# Nanobody variants against a bacterial STAS domain-containing protein

The target is a STAS domain-containing protein from bacteria.

Target sequence: MTLKIEKVSDGRKTVVRLSGRLRSEHLDELKTQIDGDQSRIALDLDGVTLVDVEVIRFLNACEESGVDLLNCWPYIREWMLREQH

Starting nanobody, numbered sequentially rather than by an antibody scheme: EVQLVESGGGLVQPGGSLRLSCAASGRTLSDLVNAWYRQAPGKGRELVAGIPRDGFPFYADSVKGRFTISRDNAKNTLYLQMNSLRPEDTAVYYCAAAKRDIYLLDGSITDVFDYWGQGTLVTVSS

Structure prediction before any mutation:
């Protein structure tokens, strides 16, 4: 319900900017927005106001696949580390 | 049915300490996200501290270093240790719990919590 997804691409790199509450129910749509070469994709988390554990797991999978995480808060980084299973 | 019952509020001088308790029944607190919120007169509820189910404690910037959230699983009780209290800490403090394992960057968000206590009043005054 309260997530905004904005994509900006310069042909080499795509930045996917997220604003609002990033929940597990948004992940299917977000996955469709980040298709293609994962090493050319960045997720910008600066505007995120809430995450759930499934999002934390998704972010780990994204980084493992080569997606850059921009403006990732220290708490989220620590939670991602603890969830590496 | 889950019930959350807070206790431990009262009148305390600036610089003092209080320990709030939230006794839970109906569900095990370790299976839930646990949080403390507060509401000062004329203001909305705001997050003070929380414990995600699988994470570690998080705190509002205004209370970091002064407040400590903890849980006693054997007693199914959530605690808030409040040290170095200030007049601006005066509020009704609420225990809350949520089924989904979440972290809040915006502490004004309240609608994701499924269970709330009745509140306990903390007054910090000379």
């Amino acid at each position: 319900m309260t997530l905004k997804i904005e994509k900006v691409s310069d042909g080499r790199k795509t930045v996917v900017r997220l604003s609002g509450r990033l929940r597990s129910e948004h992940l299917d749509e977000l996955k469709t927005q980040i298709d293609g070469d994962q090493s050319r994709i960045a997720l910008d988390l600066d505007g995120v106001t809430l995450v759930d554990v499934e999002v934390i797991r998704f972010l780990n999978a994204c980084e493992e696949s080569g997606v850059d995480l921009l403006n990732c808060w220290p708490y989220i980084r620590e939670w991602m580390l603890r969830e590496q299973h | 049915e889950v019930q959350l019952v807070e206790s431990g509020g009262g009148l305390v001088q600036p610089g003092g300490s209080l320990r709030l308790s939230c006794a839970a029944s109906g569900r095990t607190l370790s299976d839930l996200v646990n949080a403390w919120y507060r509401q000062a007169p004329g203001k909305g509820r705001e997050l003070v501290a929380g414990i995600p189910r699988d994470g570690f404690p998080f705190y509002a910037d205004s209370v970091k270093g002064r407040f400590t959230i903890s849980r006693d699983n054997a007693k199914n009780t959530l605690y808030l240790q409040m040290n170095s209290l200030r007049p601006e800490d005066t509020a009704v403090y609420y225990c809350a719990a949520a089924k989904r394992d979440i972290y809040l960057l915006d502490g004004s968000i309240t609608d994701v919590f499924d269970y709330w206590g009745q509140g306990t009043l903390v007054t910090v005054s000379s």

All structures and outcomes here are computed, with each verdict resting on the score of a predicted interface rather than on an experiment.

## 1. F56Y

The first mutant adds a hydroxyl to F56 in the binder's CDR2, a residue that lies against target Y75, E78, W79 and R82 and makes a backbone hydrogen bond to Y75. The modelled interface deteriorates, so the starting sequence remains the working design. The mutant cannot be placed reliably, which leaves only a guess that the hydroxyl is awkward to fit or bury against this helix.

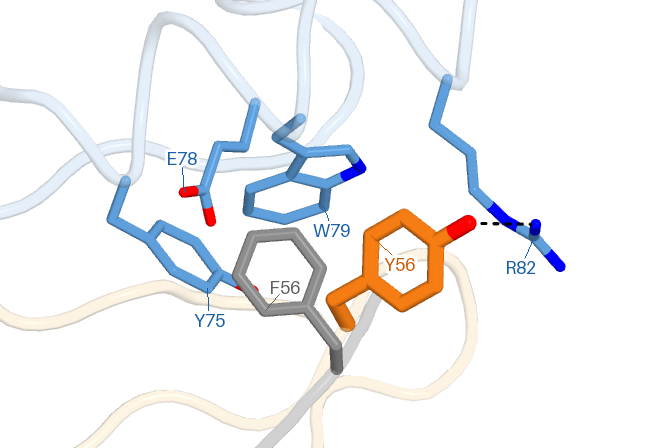
F56Y beside target Y75, E78, W79 and R82, with the old side chain in gray, the new one in orange and target residues in blue. The close-ups each come from a single predicted structure, whose polar contacts are dashed; only those that persist from model to model count as bonds in the text.

## 2. G55F

Next door, binder G55 only grazes target Y75, W79 and R82. Phenylalanine here scores about level with the working design and is not kept. The new ring reaches those residues and E78, and binder L105 picks up target I76, but binder F56 loses R82. The neighbouring rings may simply be sharing one surface, with little net gain.

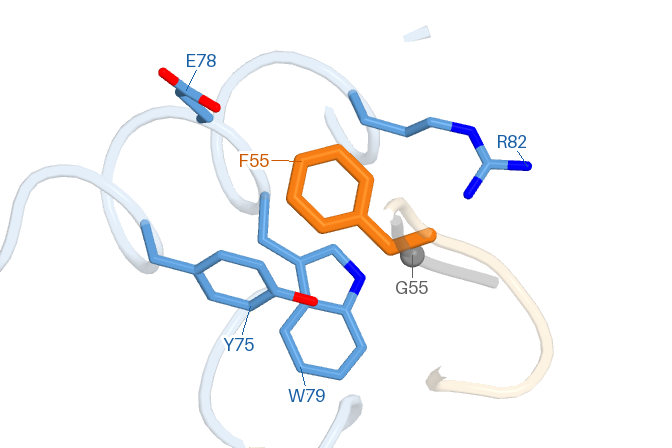
G55F with target Y75, E78, W79 and R82.

## 3. F56E

Glutamate replaces the binder ring that covers target Y75, E78, W79 and R82. This is predicted to destabilize the complex severely, and F56 stays. No dependable binding geometry emerges. Although target R82 offers a positive charge, losing the aromatic surface and bringing an acid near E78 probably cost more than it can repay.

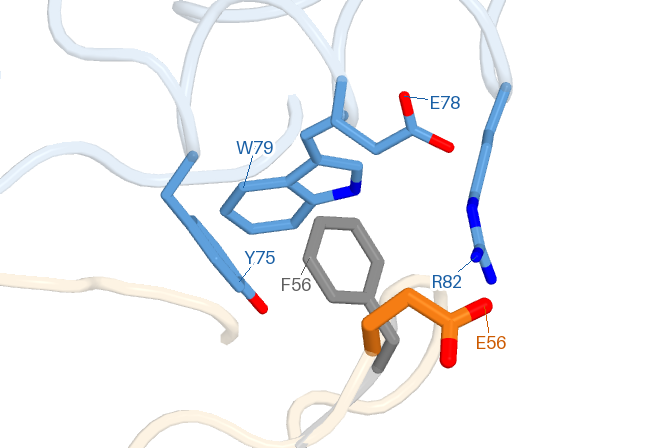
F56E superimposed on the working design's pose, near target Y75, E78, W79 and R82.

## 4. L105G

In CDR3, binder L105 rests against target V48, T49 and W73, and its backbone hydrogen-bonds to that of T49. With glycine in its place, the mutant scores far below the working design and is dropped. Its docking is uncertain. Glycine removes the hydrophobic side chain and frees the backbone, so both the packing and the main-chain pairing could suffer.

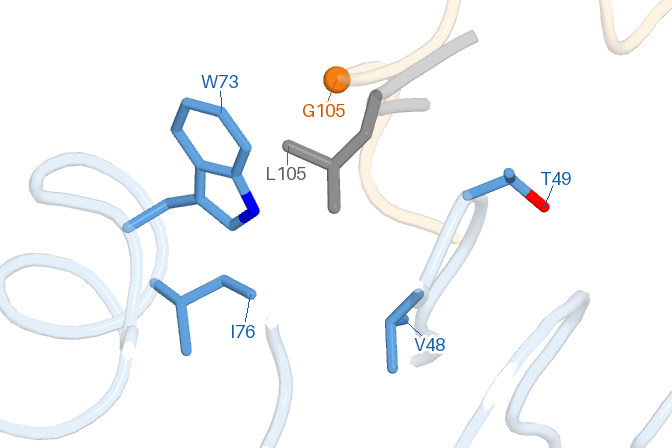
L105G overlaid on the working design's pose, with target V48, T49, W73 and I76.

## 5. F58Y/Y103L

This mutant alters both CDR2 and CDR3. Binder F58 touches target Y75, while binder Y103 pairs its backbone with target V51 and sits among V51, Y75, I76 and W79. The modelled interface improves, and F58Y/Y103L becomes the working design.

Both new residues keep their predecessors' contacts. Elsewhere, binder L105 gains target I76, and binder F56 loses its backbone hydrogen bond to Y75. Leucine may fit this largely hydrophobic patch more easily than the bulkier, more polar tyrosine, but the substitutions arrive together and neither can take the credit alone.

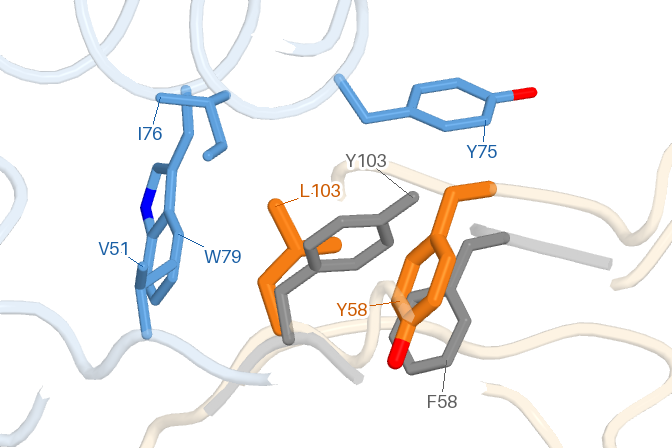
F58Y/Y103L with target V51, Y75, I76 and W79.

## 6. I102P

Proline takes the place of binder I102, which lies over L50 and D52 on the target's strand. The result is much inferior by the score, so isoleucine is retained. The prediction settles on no clear arrangement. Binder residues 101 and 103 both make backbone hydrogen bonds to that strand in the working design, and a proline between them plausibly distorts the pairing.

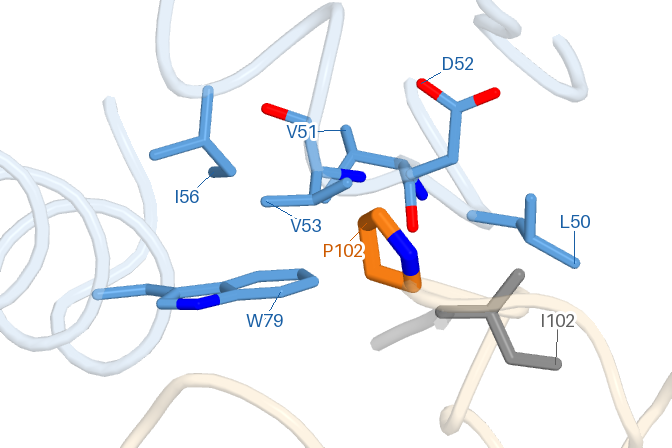
I102P laid onto the working design's pose, with target L50 to V53, I56 and W79.

## 7. I109E

Binder I109, in CDR3, contacts target R21, T49 and L50, and here becomes glutamate. The modelled interface deteriorates sharply, and the substitution is discarded. One could imagine a salt bridge to R21, but there is no trustworthy model to support it. More likely, a carboxylate makes a poor cover for the nonpolar side chain of target L50.

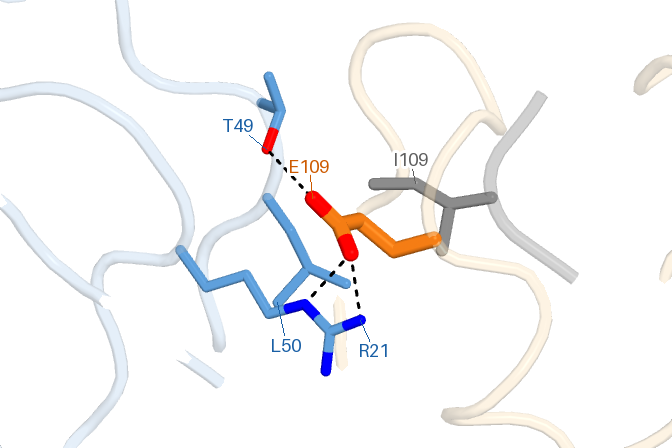
I109E beside target R21, T49 and L50.

## 8. V33G/I109E

The same replacement of binder I109, over target R21, T49 and L50, is now combined with glycine at binder V33, a CDR1 residue with no consistent target contact. The pair scores far below the working design, and neither substitution is carried forward. The binding mode is again unresolved. Since I109E alone suffices for a large loss, this says little about V33G.

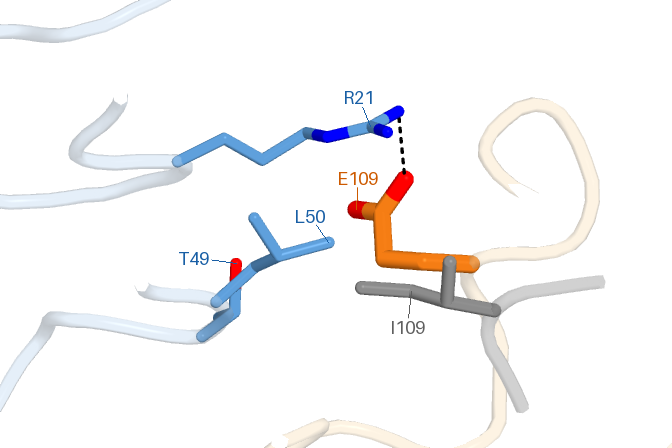
The I109E substitution of the double mutant, with target R21, T49 and L50.

## 9. F56V/L103V

Valine replaces both binder F56, which lies against target Y75, E78, W79 and R82, and binder L103, which touches target V51, Y75, I76 and W79. Together they are predicted to destabilize the complex, and the working design stands.

V56 makes a backbone hydrogen bond to target Y75 but packs only against R82. V103 keeps the backbone pairing with V51 and still meets Y75 and W79, yet loses its packing against V51 and I76. The shorter side chains appear to leave the surface underfilled, though the loss cannot be apportioned between them.

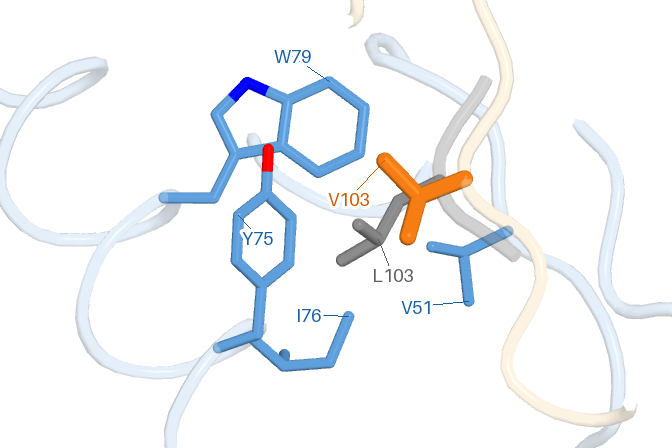
The L103V substitution, with target V51, Y75, I76 and W79.

## 10. L105T

Binder L105, now in contact with target V48, T49, W73 and I76, is changed to threonine. By the score this mutant is greatly inferior, and leucine stays. There is no reliable complex to inspect, but the result matches L105G: a shorter, less hydrophobic residue probably cannot fill the space between target V48 and W73.

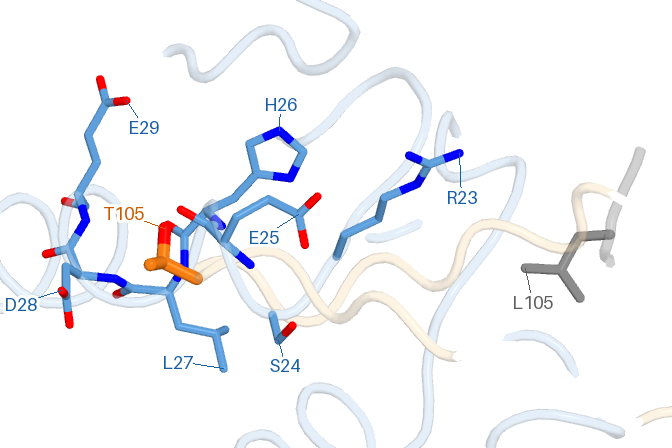
L105T superimposed on the working design's pose, with target residues R23 through E29 drawn.

## 11. D101V

Binder D101 pairs its backbone with target V53 and touches V53 and W79. Exchanging it for valine is predicted to destabilize the complex strongly, so aspartate remains. The mutant's position on the target is poorly defined. Despite those hydrophobic neighbours, the aspartate may be needed to shape CDR3 or to keep a partly exposed position polar.

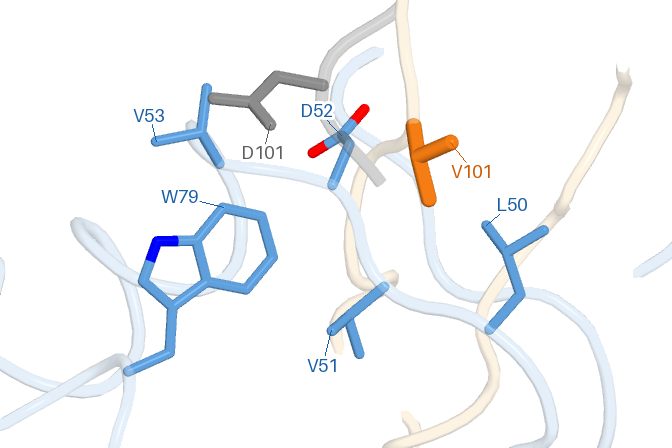
D101V overlaid on the working design's pose, with target L50 to V53 and W79.

## 12. F56D

Aspartate is tried in place of binder F56, the ring facing target Y75, E78, W79 and R82. The mutant scores far below the working design and is set aside. As with glutamate, no convincing docking results, and the likely cause is the same: lost aromatic packing and a negative charge close to target E78.

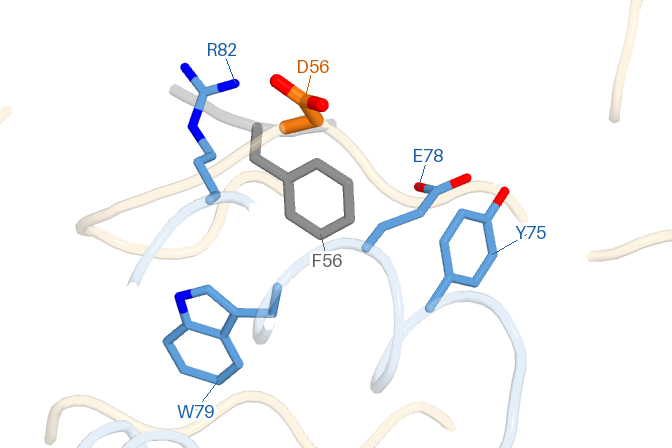
F56D laid onto the working design's pose, beside target Y75, E78, W79 and R82.

## 13. D101L

This mutant puts leucine at binder D101, next to target V53 and W79. The modelled interface deteriorates badly, leaving the working design unchanged. The new contacts cannot be read with confidence. Leucine lacks valine's beta branch, so branching alone is unlikely to explain both results; what they share is a hydrocarbon in place of the carboxylate.

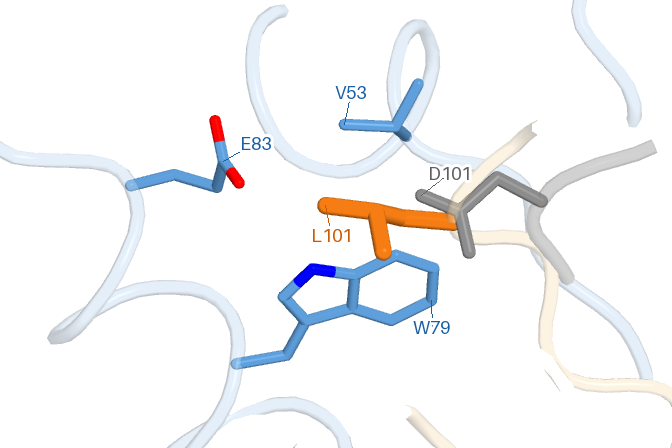
D101L with target V53, W79 and E83.

## 14. D101F

Phenylalanine brings an aromatic ring to where binder D101 meets target V53 and W79. It proves far inferior by the score and is not adopted. Once more the nanobody has no well-defined placement. Hydrophobic residues of quite different sizes all lose here, suggesting a need for aspartate's charge or compact polar shape, although its target contacts do not reveal why.

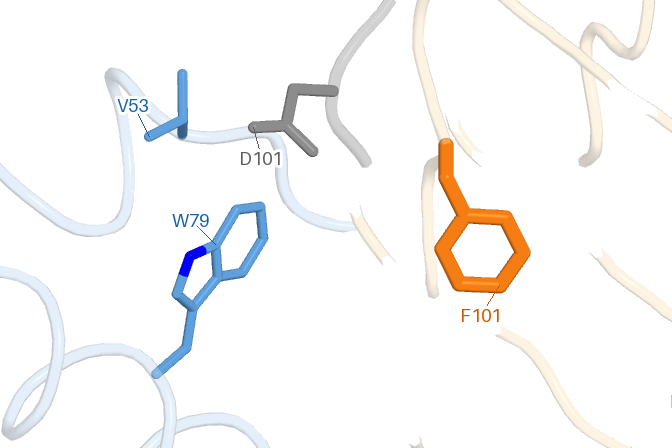
D101F superimposed on the working design's pose, with target V53 and W79.

## 15. V33S

Serine replaces binder V33, the CDR1 residue that makes no lasting contact with the target. The substitution is predicted to stabilize the complex, and the working design becomes V33S/F58Y/Y103L. S33 has no steady contact either, and binder I102 loses its packing against target L50, so the contacts do not explain the gain. An indirect effect on how the binding loops sit is possible.

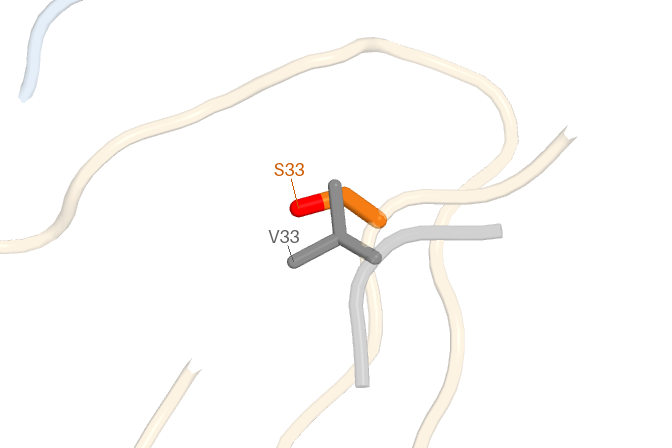
V33S, with no target residue near enough to be drawn.

## 16. L104V

Binder L104, which leans on target L50 from the strand-pairing stretch of CDR3, is shortened to valine. The modelled interface improves greatly, and L104V joins the working design. V104 only brushes target T49 and L50, so extra packing at this position is not the explanation. Valine favors an extended backbone and may help hold its neighbours in register with the target's strand.

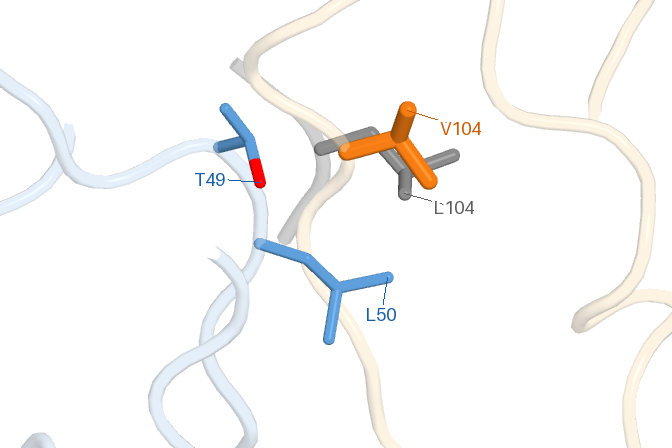
L104V beside target T49 and L50.

## 17. F56I

Isoleucine replaces binder F56, which in the working design covers target Y75, E78, W79 and R82 and again has its backbone hydrogen bond to Y75. The score falls far below that of the working design, so phenylalanine is kept.

I56 retains E78 and R82 but loses Y75 and W79, and binder D54 loses a backbone hydrogen bond to target W79. Hydrophobicity alone seems insufficient: reaching the target's aromatic residues probably takes the length and flat face of the phenyl ring.

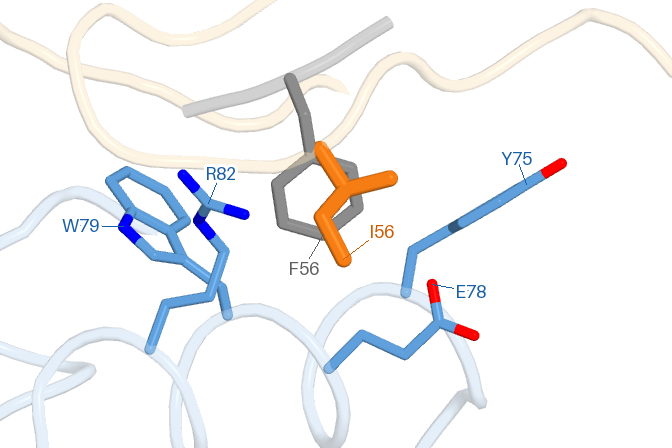
F56I with target Y75, E78, W79 and R82.

## 18. Y58R/L105Q

Binder Y58, against target Y75, becomes arginine, while binder L105, against target V48, T49 and W73, becomes glutamine. A large destabilization of the complex is predicted, and both substitutions are rejected. The model is too uncertain to assign contacts. A polar residue at 105 would fit the losses seen with glycine and threonine, but the part played by Y58R cannot be separated.

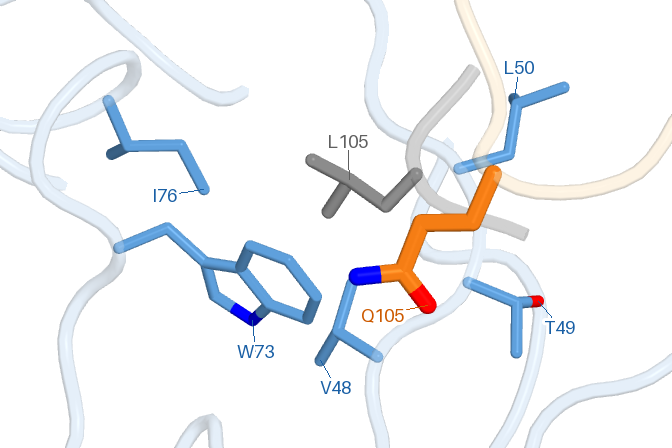
The L105Q substitution overlaid on the working design's pose, with target V48, T49, L50, W73 and I76.

## The best design and what the target wants

The best design of the series is V33S/F58Y/Y103L/L104V. It scores far above the starting sequence, and its interface is predicted with confidence.

Final sequence: EVQLVESGGGLVQPGGSLRLSCAASGRTLSDLSNAWYRQAPGKGRELVAGIPRDGFPYYADSVKGRFTISRDNAKNTLYLQMNSLRPEDTAVYYCAAAKRDILVLDGSITDVFDYWGQGTLVTVSS

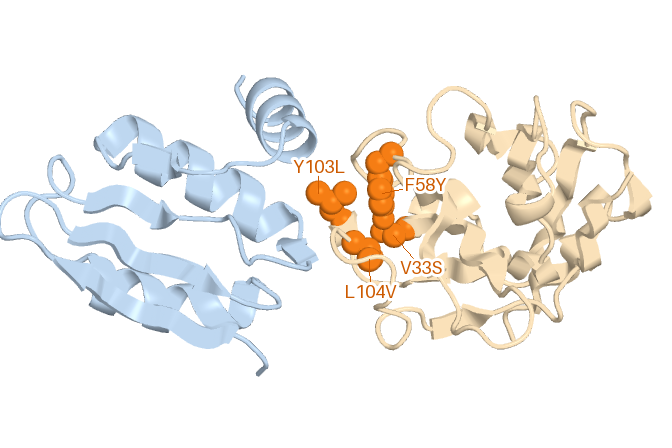
The whole final complex, with the target in pale blue, the binder in pale orange and the side chains that differ from the start as orange spheres.

The predictions favor a CDR3 that runs alongside the target's strand and adjoining loop, pairing backbone to backbone: binder D101 with target V53, L103 with V51, and L105 and D106 with T49. Within this binder stretch they prefer aspartate to hydrophobic residues at 101, isoleucine to proline at 102, and valine to leucine at 104. Leucine suits 105, beside target V48 and W73. It also appears to suit 103, among target V51, Y75 and W79, though that position changes only in double mutants.

Binder I102, I109 and V112 give target L50 a nonpolar cover. Nearby, binder R100 forms salt bridges with target E25 and D52, and binder D111 with target R21, although no mutant tests these pairs.

On the target's helical face, at Y75, E78, W79 and R82, the models favor phenylalanine at binder position 56 over every alternative tried, even tyrosine. An aromatic residue at 58 also meets target Y75, while an extra ring at 55 brings no net benefit. Away from direct contact, serine is preferred to valine at binder position 33.

For predicted binding, the things to avoid in the binder are acids at 56 or 109, aliphatic replacements at 56, hydrophobic residues at 101, proline at 102, and small or polar residues at 105.